# Mutating a minibinder against a phosphodiester glycosidase domain

The starting design was a helical minibinder of 94 residues. Its target was a phosphodiester glycosidase domain-containing protein from Catenulisporales, possibly a single domain of it.

Target sequence: MTNTGTGWRLSDADDAGVGYDGEQARRLIGSRFAWATAETWFAADDGRRLGVVTNGARAMVILVNGDDDPGEHLAAFGAEGESCGYILANGQSDTYADRDTVPLDTAGRAVAHLIDHGTWPDDVGVIADRGDPT

Starting binder sequence: MEEEKLSSPLRLFLRHLFNRTFGGNLKALKKALKLLENEKEFEEFLDKFLKIPDEKTKNFFKDRKELFLKFFEEYIKVQEKIYEEIEKEKKKKQ

This is the structural model for those sequences.
């Protein structure tokens, strides 16, 4: 229960409802490079949703906190510029600021930590998506 | 200048909701866009179509209605382009 009882499930179409622990989620995210879709969504039992979009090198990672909060996203403070090639589920290619994304390996580690422990690792940047005030 | 667009994470979130809600149904999307300039229709859209239950979150998007509608219109243009490309490919194969 505790290791797989975090209550996170894949919410993408093909594998909807499949429970994932942190290591399984990390492996999935790392394997969704460069084919039909690089967009992965997980849903928690408490109503939170976790979205990951990768371009093979970096990932946009967003967490929607429960039913009542647009939530937050992972950040690489100090990163400048932008990167393209983020392929969404509808085939659309997006470009994101590197500040609003993290390296793919960091994304996998952070997502695994969130799923297994309920928090982000201490060493990743986080930006609240409602703006402030916090 | 500071708020000429919703942030990329918010746009990703909304795109996910629109995909789930409309399933790429272009007719339904265009119908919704036409109605959303009315304030009551916009509020009902957030509540009943997107099923955003929280008043704080609904107020957040109500405060940003113009940016929301601009993004929704952009989203629909992408869906139109996809539809047109599919139709063009079908005609080439005839």
């Amino acid at each position: 229960m505790t290791n797989t009882g975090t209550g996170w499930r894949l919410s993408d179409a093909d594998d909807a409802g499949v429970g994932y622990d942190g290591e399984q989620a990390r492996r999935l995210i790392g394997s969704r490079f460069a084919w039909a879709t690089a967009e992965t969504w997980f849903a928690a039992d408490d109503g939170r949703r976790l979205g990951v979009v990768t371009n093979g090198a970096r990932a946009m990672v967003i967490l929607v906190n429960g039913d009542d909060d647009p939530g937050e996203h992972l950040a690489a403070f100090g990163a400048e510029g932008e990167s393209c090639g983020y392929i969404l589920a509808n085939g659309q290619s997006d470009t994101y600021a590197d500040r609003d994304t993290v390296p793919l390996d960091t994304a996998g580690r952070a997502v695994a930590h969130l799923i297994d422990h309920g928090t982000w690792p201490d060493d990743v940047g986080v930006i609240a998506d409602r703006g402030d005030p916090t | 200048m500071e708020e000429e667009k919703l942030s990329s994470p918010l746009r990703l979130f909304l795109r996910h909701l629109f995909n789930r809600t409309f399933g790429g149904n272009l007719k339904a999307l265009k119908k919704a866009l036409k109605l959303l300039e009315n304030e009551k229709e916009f509020e009902e859209f957030l509540d009943k179509f997107l099923k955003i239950p929280d008043e704080k979150t609904k107020n957040f998007f109500k405060d940003r209605k113009e940016l929301f509608l601009k993004f929704f219109e952009e989203y629909i243009k992408v869906q139109e382009k996809i539809y047109e490309e599919i139709e063009k490919e079908k005609k080439k194969k005839q």

All structures and binding changes described here were computed, not measured.

The binder laid helix 1 across the target's strands, with Pro9, Leu12 and Phe13 against a largely nonpolar surface formed by target Met60, Val53, Ile62 and Val64. Binder His16 hydrogen-bonded to target Trp41 and Arg49. Helix 4 and the preceding loop met target loops at Asp67, Pro70 and Arg130. Each trial was made on, and compared with, the best design so far, called the reference.

Trial 1. Ser8Asp changed a helix 1 residue that rested against target Tyr96. The mutation was predicted to boost binding and entered the reference. Asp8 kept the tyrosine contact, although it lay near the like-charged target Asp100. Binder Leu12 traded target Ile62 for Trp41, while binder Lys56 and Phe60 reached target Asp69 and Pro70, respectively. The gain may have come from this resettling rather than from the charge itself.

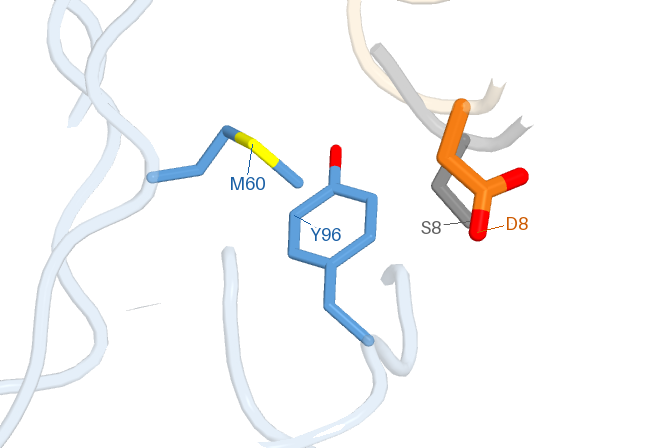
Ser8Asp beside target Met60 and Tyr96, with the old side chain gray, the new one orange and target residues blue. These views use one predicted model apiece and draw its polar contacts as dashes; some don't hold up in repeat predictions, and the text doesn't count them.

Trial 2. Phe60Ile replaced a helix 4 ring that lay against target Pro70 and Arg130. The variant was predicted to bind worse and was dropped. It could not be placed reliably on the target, so its contacts were unknown. A flat aromatic ring may suit proline and arginine neighbours better than an aliphatic chain does.

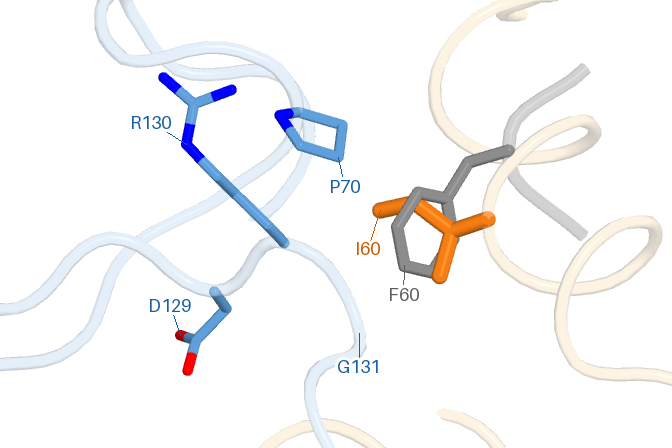
Phe60Ile with target Pro70, Asp129, Arg130 and Gly131.

Trial 3. Leu12Ala shortened a helix 1 side chain that touched target Trp41, Val53 and Leu88. The mutation was predicted to be harmless but no improvement, and leucine stayed. Alanine only grazed target Trp41, Met60 and Tyr96, suggesting that leucine's packing contributed less than its central position implied.

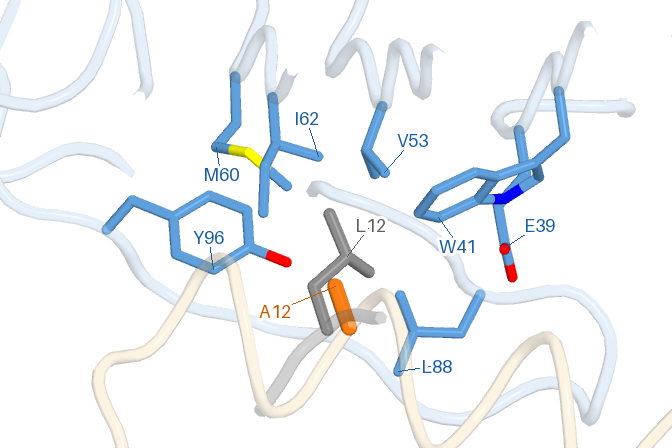
Leu12Ala among target residues including Trp41, Val53 and Leu88.

Trial 4. Phe13Met removed a helix 1 ring that contacted target Trp41, Arg49 and Val64. The modelled interaction got weaker, and the mutation was discarded. No dependable binding arrangement emerged. Flexible methionine perhaps could not replace the broad, rigid face of an aromatic ring.

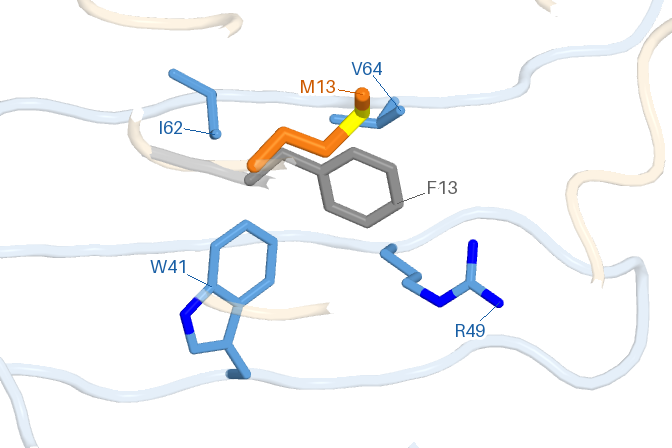
Phe13Met with target Trp41, Arg49, Ile62 and Val64.

Trial 5. Asp8Glu lengthened the acidic residue lying against target Tyr96 and near Asp100. This was predicted to diminish binding, so aspartate remained. Glutamate made only marginal contact with Tyr96. Since the charge was unchanged, side-chain length and fit probably mattered here.

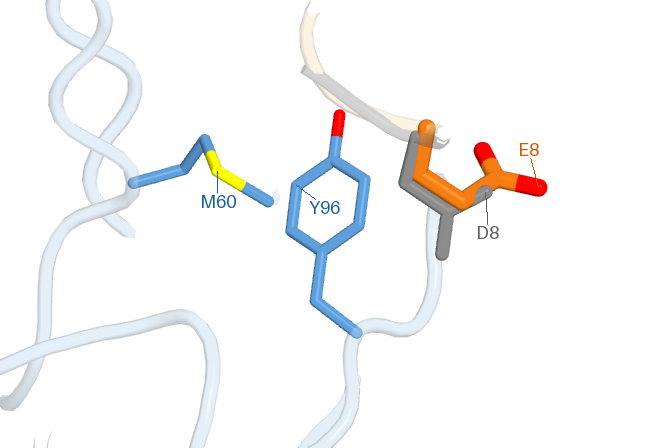
Asp8Glu beside target Met60 and Tyr96.

Trial 6. Asp54Asn neutralized a binder loop residue that touched target Asn65. The variant was predicted to bind better and became the reference. Asn54 had no consistent partner, but the binder shifted. Its Leu12, Phe13 and Pro53 gained contact with target Ile62, Asp68 and Asp67, respectively, while its Ser7 and Leu10 lost contact with target Asp129, and its Pro9 with Ile62. Removing a negative charge plausibly eased repulsion from the target's acidic Asp67–Asp69 loop.

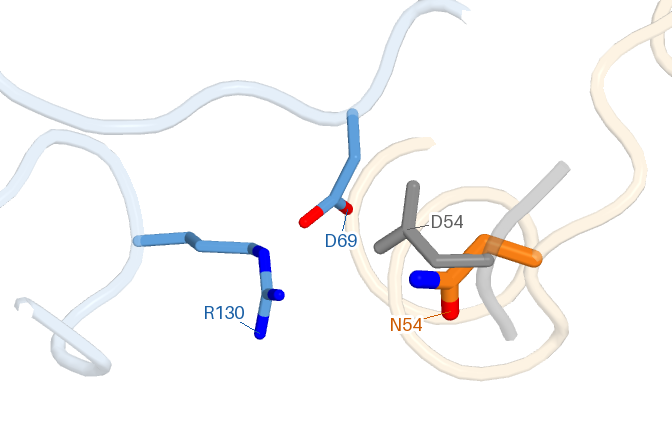
Asp54Asn near target Asp69 and Arg130, with the old binder superimposed on the new pose.

Trial 7. Glu39Asp shortened a residue in binder helix 3 that had no lasting contact with the target. Predicted binding fell sharply, and the mutation was rejected. Asp39 also stayed clear of the target. Binder Leu12 exchanged target Ile62 for Trp41, and binder Arg64 hydrogen-bonded to the backbone of target Gly131, but these changes did not explain the loss. Aspartate favors helices less than glutamate does, so the binder's own fold may have suffered.

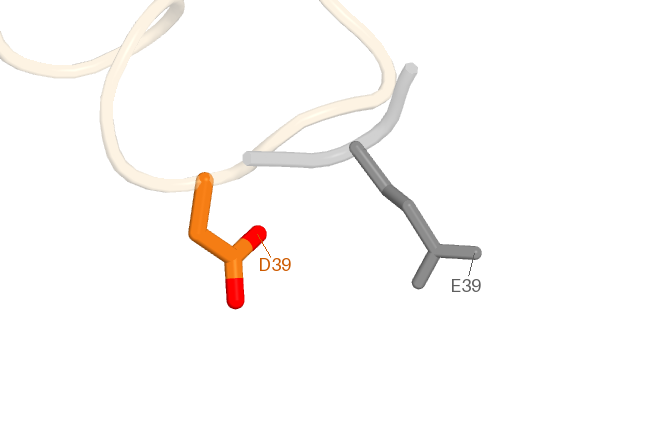
Binder Glu39Asp, with the old binder superimposed on the new pose and no target residue near enough to draw.

Trial 8. Phe13Trp/Arg15Asn/Leu69Lys altered helices 1 and 4. Phe13 had touched target Val64 and Asp68, Arg15 had touched target Leu88 and formed a salt bridge with Asp94, and Leu69 had no regular target partner. Together the mutations were predicted to be helpful, and all three were carried forward. Trp13 kept the phenylalanine's contacts and added target Trp41 and Arg49. Asn15 retained Leu88 but lost the salt bridge, Lys69 stayed off the interface, and binder Leu12 also reached Leu88. The larger ring was a plausible source of the gain, although no mutation was tested alone.

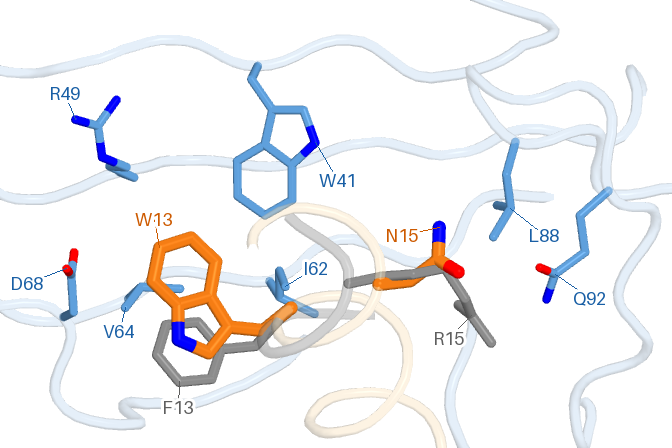
Phe13Trp and Arg15Asn with target residues including Trp41, Arg49, Val64, Asp68 and Leu88.

Trial 9. Leu12Phe enlarged the side chain lying against target Val53, Ile62 and Leu88. Predicted binding was essentially unchanged, and the reference stood. Phenylalanine kept those partners and spread onto target Glu39, Trp41, Gly51, Val52 and Met60. Binder Asp8 gained a hydrogen bond to the backbone of target Ala97, but binder Trp13 lost target Arg49. Like alanine, phenylalanine suggested that this position tolerated different sizes without rewarding extra contact.

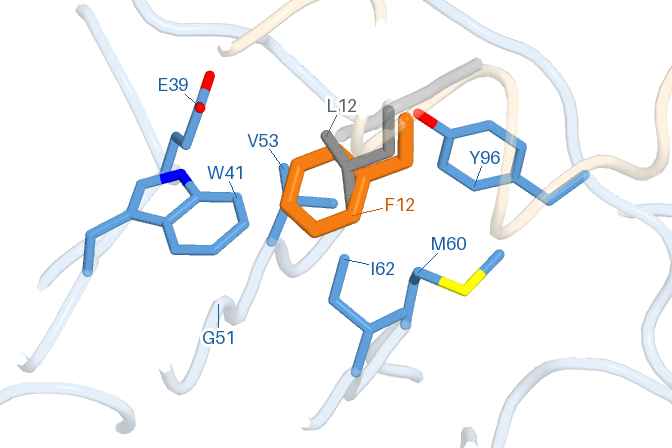
Leu12Phe among target residues including Glu39, Trp41, Val53, Met60 and Ile62.

Trial 10. Leu12Phe/Pro53Lys/Asn54Ser combined the same substitution with changes to two loop residues, both then touching target Asp67. The variant was predicted to bind about as well as the reference and was not kept. Phe12 packed as before, Lys53 merely brushed Asp67, and Ser54 met target Asp69. Binder Trp13 exchanged target Arg49 for Ile62, and binder Phe60 lost target Pro70. Lysine formed no salt bridge with the acidic loop, perhaps explaining why its charge brought no evident benefit.

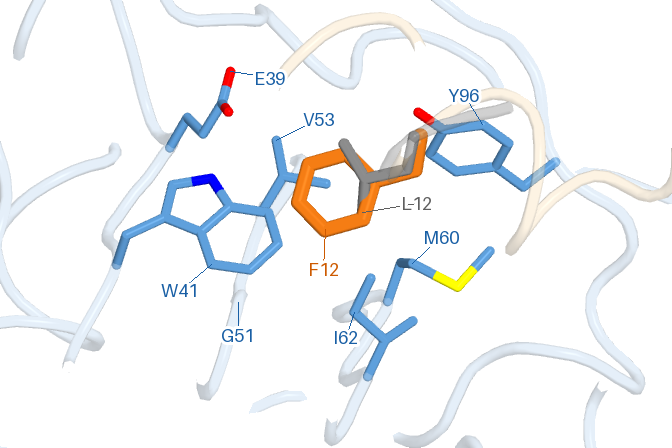
Leu12Phe from the combined variant, with target residues including Trp41, Val53, Met60 and Ile62.

Trial 11. Pro9Ser/Lys56Tyr/Asp63Leu changed one residue in helix 1 and two in helix 4. Pro9 had nestled against target Met60, His73 and Asp129, Lys56 had touched target Arg130 and shared a backbone hydrogen bond with it, and Asp63 had no stable contact. The combination was predicted to be harmful and was set aside. Ser9 hydrogen-bonded to His73 and Asp129 but lost Met60. Tyr56 still touched Arg130, without the hydrogen bond, and Leu63 found no partner. Binder Thr57 moved from target Asp69 to Pro70. The new polar bonds may not have repaid these losses, but no single mutation could be blamed.

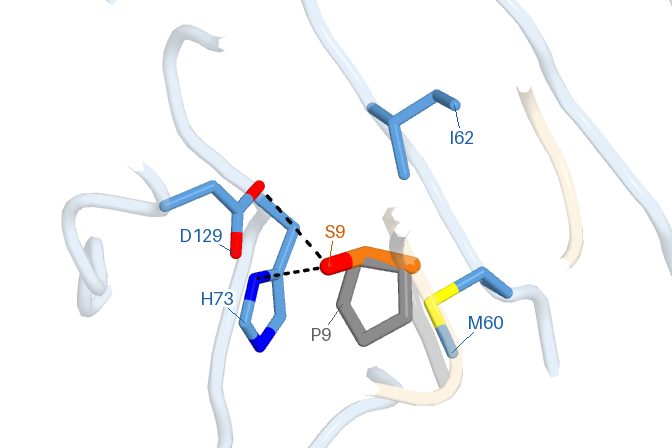
Pro9Ser with target Met60, Ile62, His73 and Asp129.

Trial 12. Leu12Tyr/Phe60Met/Gln79Lys replaced the leucine on target Val53, Ile62 and Leu88, the ring on target Pro70 and Arg130, and a helix 4 glutamine that skimmed target Asn90. The modelled interaction became much weaker, and none was retained. Tyr12 packed broadly and hydrogen-bonded to target Glu39 and Trp41, while binder Trp13 left target Trp41 and Arg49 for Ile62 and Pro70. Met60 of the binder kept only Arg130, and Lys79 still skimmed Asn90. Losing the ring at position 60 may have hurt, as trial 2 suggested, but so may the displacement of Trp13.

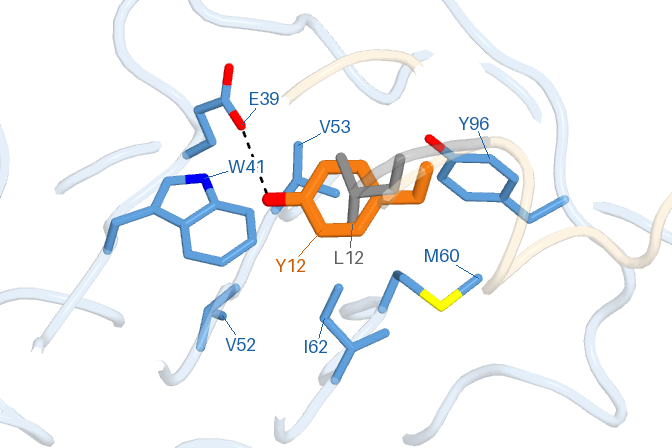
Leu12Tyr among target residues including Glu39, Trp41, Val53 and Ile62.

Trial 13. Leu10Ile/Leu12Phe/Gln79Asn changed a helix 1 leucine touching target Pro70, the leucine on target Val53, Ile62 and Leu88, and the glutamine at the edge of target Asn90. The set was predicted to be neutral, leaving the reference in place. Ile10 and Asn79 preserved the old contacts, and Phe12 again spread widely. Binder Arg20 gained a salt bridge with target Asp68, while binder Phe60 lost Pro70. Gains and losses may have balanced.

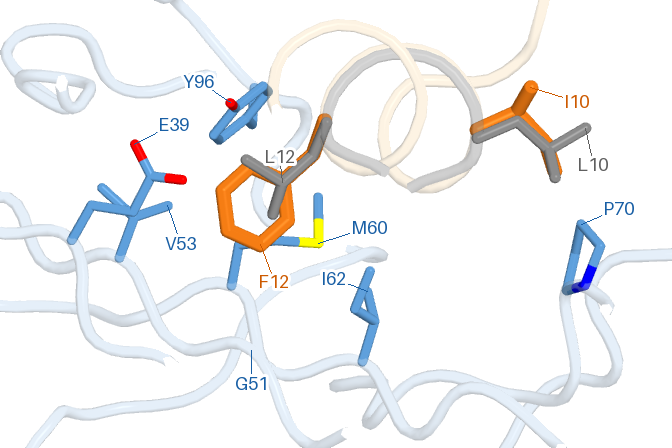
Leu10Ile and Leu12Phe with target residues including Val53, Met60, Ile62 and Pro70.

Trial 14. Asn19His changed a helix 1 residue lying against target Asn90. It was predicted neither to boost nor to diminish binding and was not adopted. Histidine kept the contact, and binder Arg20 again paired with target Asp68. Either polar side chain seemed adequate beside Asn90.

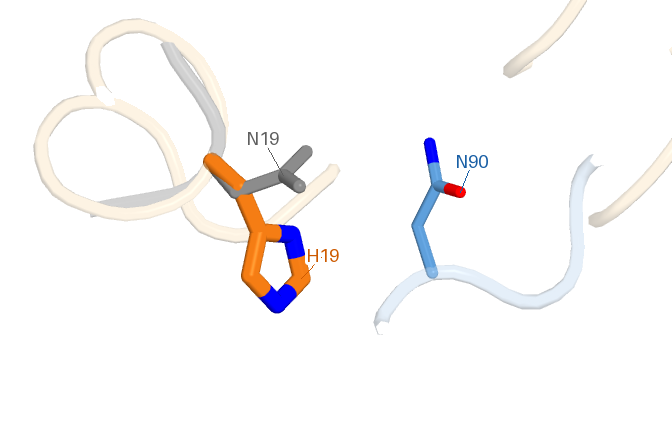
Asn19His beside target Asn90.

Trial 15. Ile86Arg placed a charge at a helix 4 position with no persistent target contact. The modelled interaction stayed about the same, so isoleucine remained. Arginine only just reached target Asn90, and the bridge from binder Arg20 to target Asp68 reappeared. The position was probably too peripheral to matter.

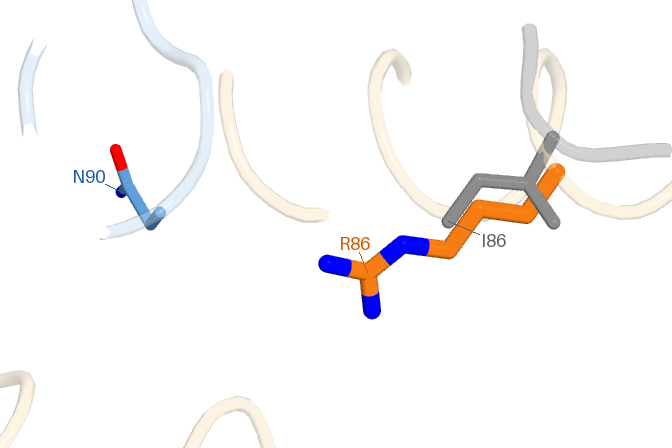
Ile86Arg near target Asn90.

Trial 16. Lys56Arg exchanged the helix 4 residue that lay against target Arg130 and shared a backbone hydrogen bond with it. The mutation was predicted to make little difference, and lysine was kept. Arginine preserved both interactions and added salt bridges to target Asp69 and Asp132. Its positive charge also lay close to Arg130, which may have offset the attraction.

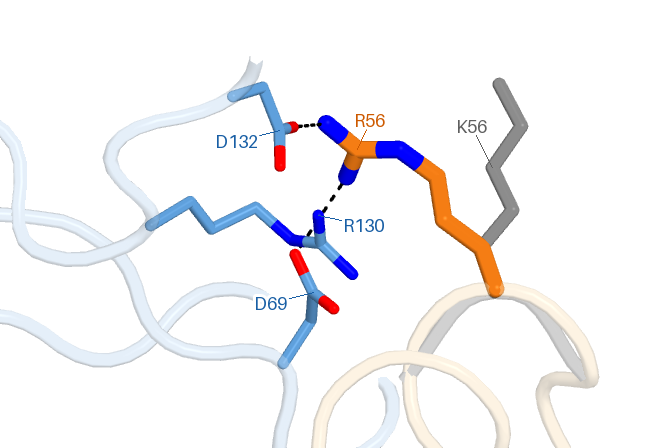
Lys56Arg with target Asp69, Arg130 and Asp132.

The best design overall was the reference from trial 8, carrying Ser8Asp/Phe13Trp/Arg15Asn/Asp54Asn/Leu69Lys. It was predicted to bind far better than the starting design, and its interface was modelled with confidence.

Final binder sequence: MEEEKLSDPLRLWLNHLFNRTFGGNLKALKKALKLLENEKEFEEFLDKFLKIPNEKTKNFFKDRKELFKKFFEEYIKVQEKIYEEIEKEKKKKQ

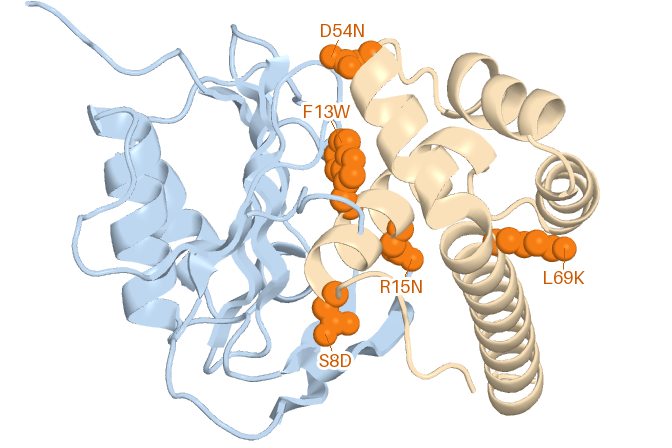
The final complex, with the target pale blue, the binder pale orange and side chains that differ from the start shown as orange spheres.

For this target, the predictions favored an interface carried by binder helix 1 on the strands and helix 4 on the loops. They favored aromatic rings at binder position 13, against target Trp41, Arg49 and Val64, and at position 60, against target Pro70 and Arg130. Aspartate was preferred to serine or glutamate at position 8 beside target Tyr96, and neutral asparagine to aspartate at position 54 near the acidic loop. Binder Pro9 and Lys56 were retained on less direct evidence, and His16, which hydrogen-bonded to target Trp41, was never varied. Position 12 accepted nonpolar side chains from alanine to phenylalanine.

The predictions argued against removing either aromatic ring, placing a negative charge at position 54, or shortening binder Glu39 to aspartate despite its distance from the target. Extra packing, hydrogen bonds and salt bridges did not by themselves ensure better predicted binding.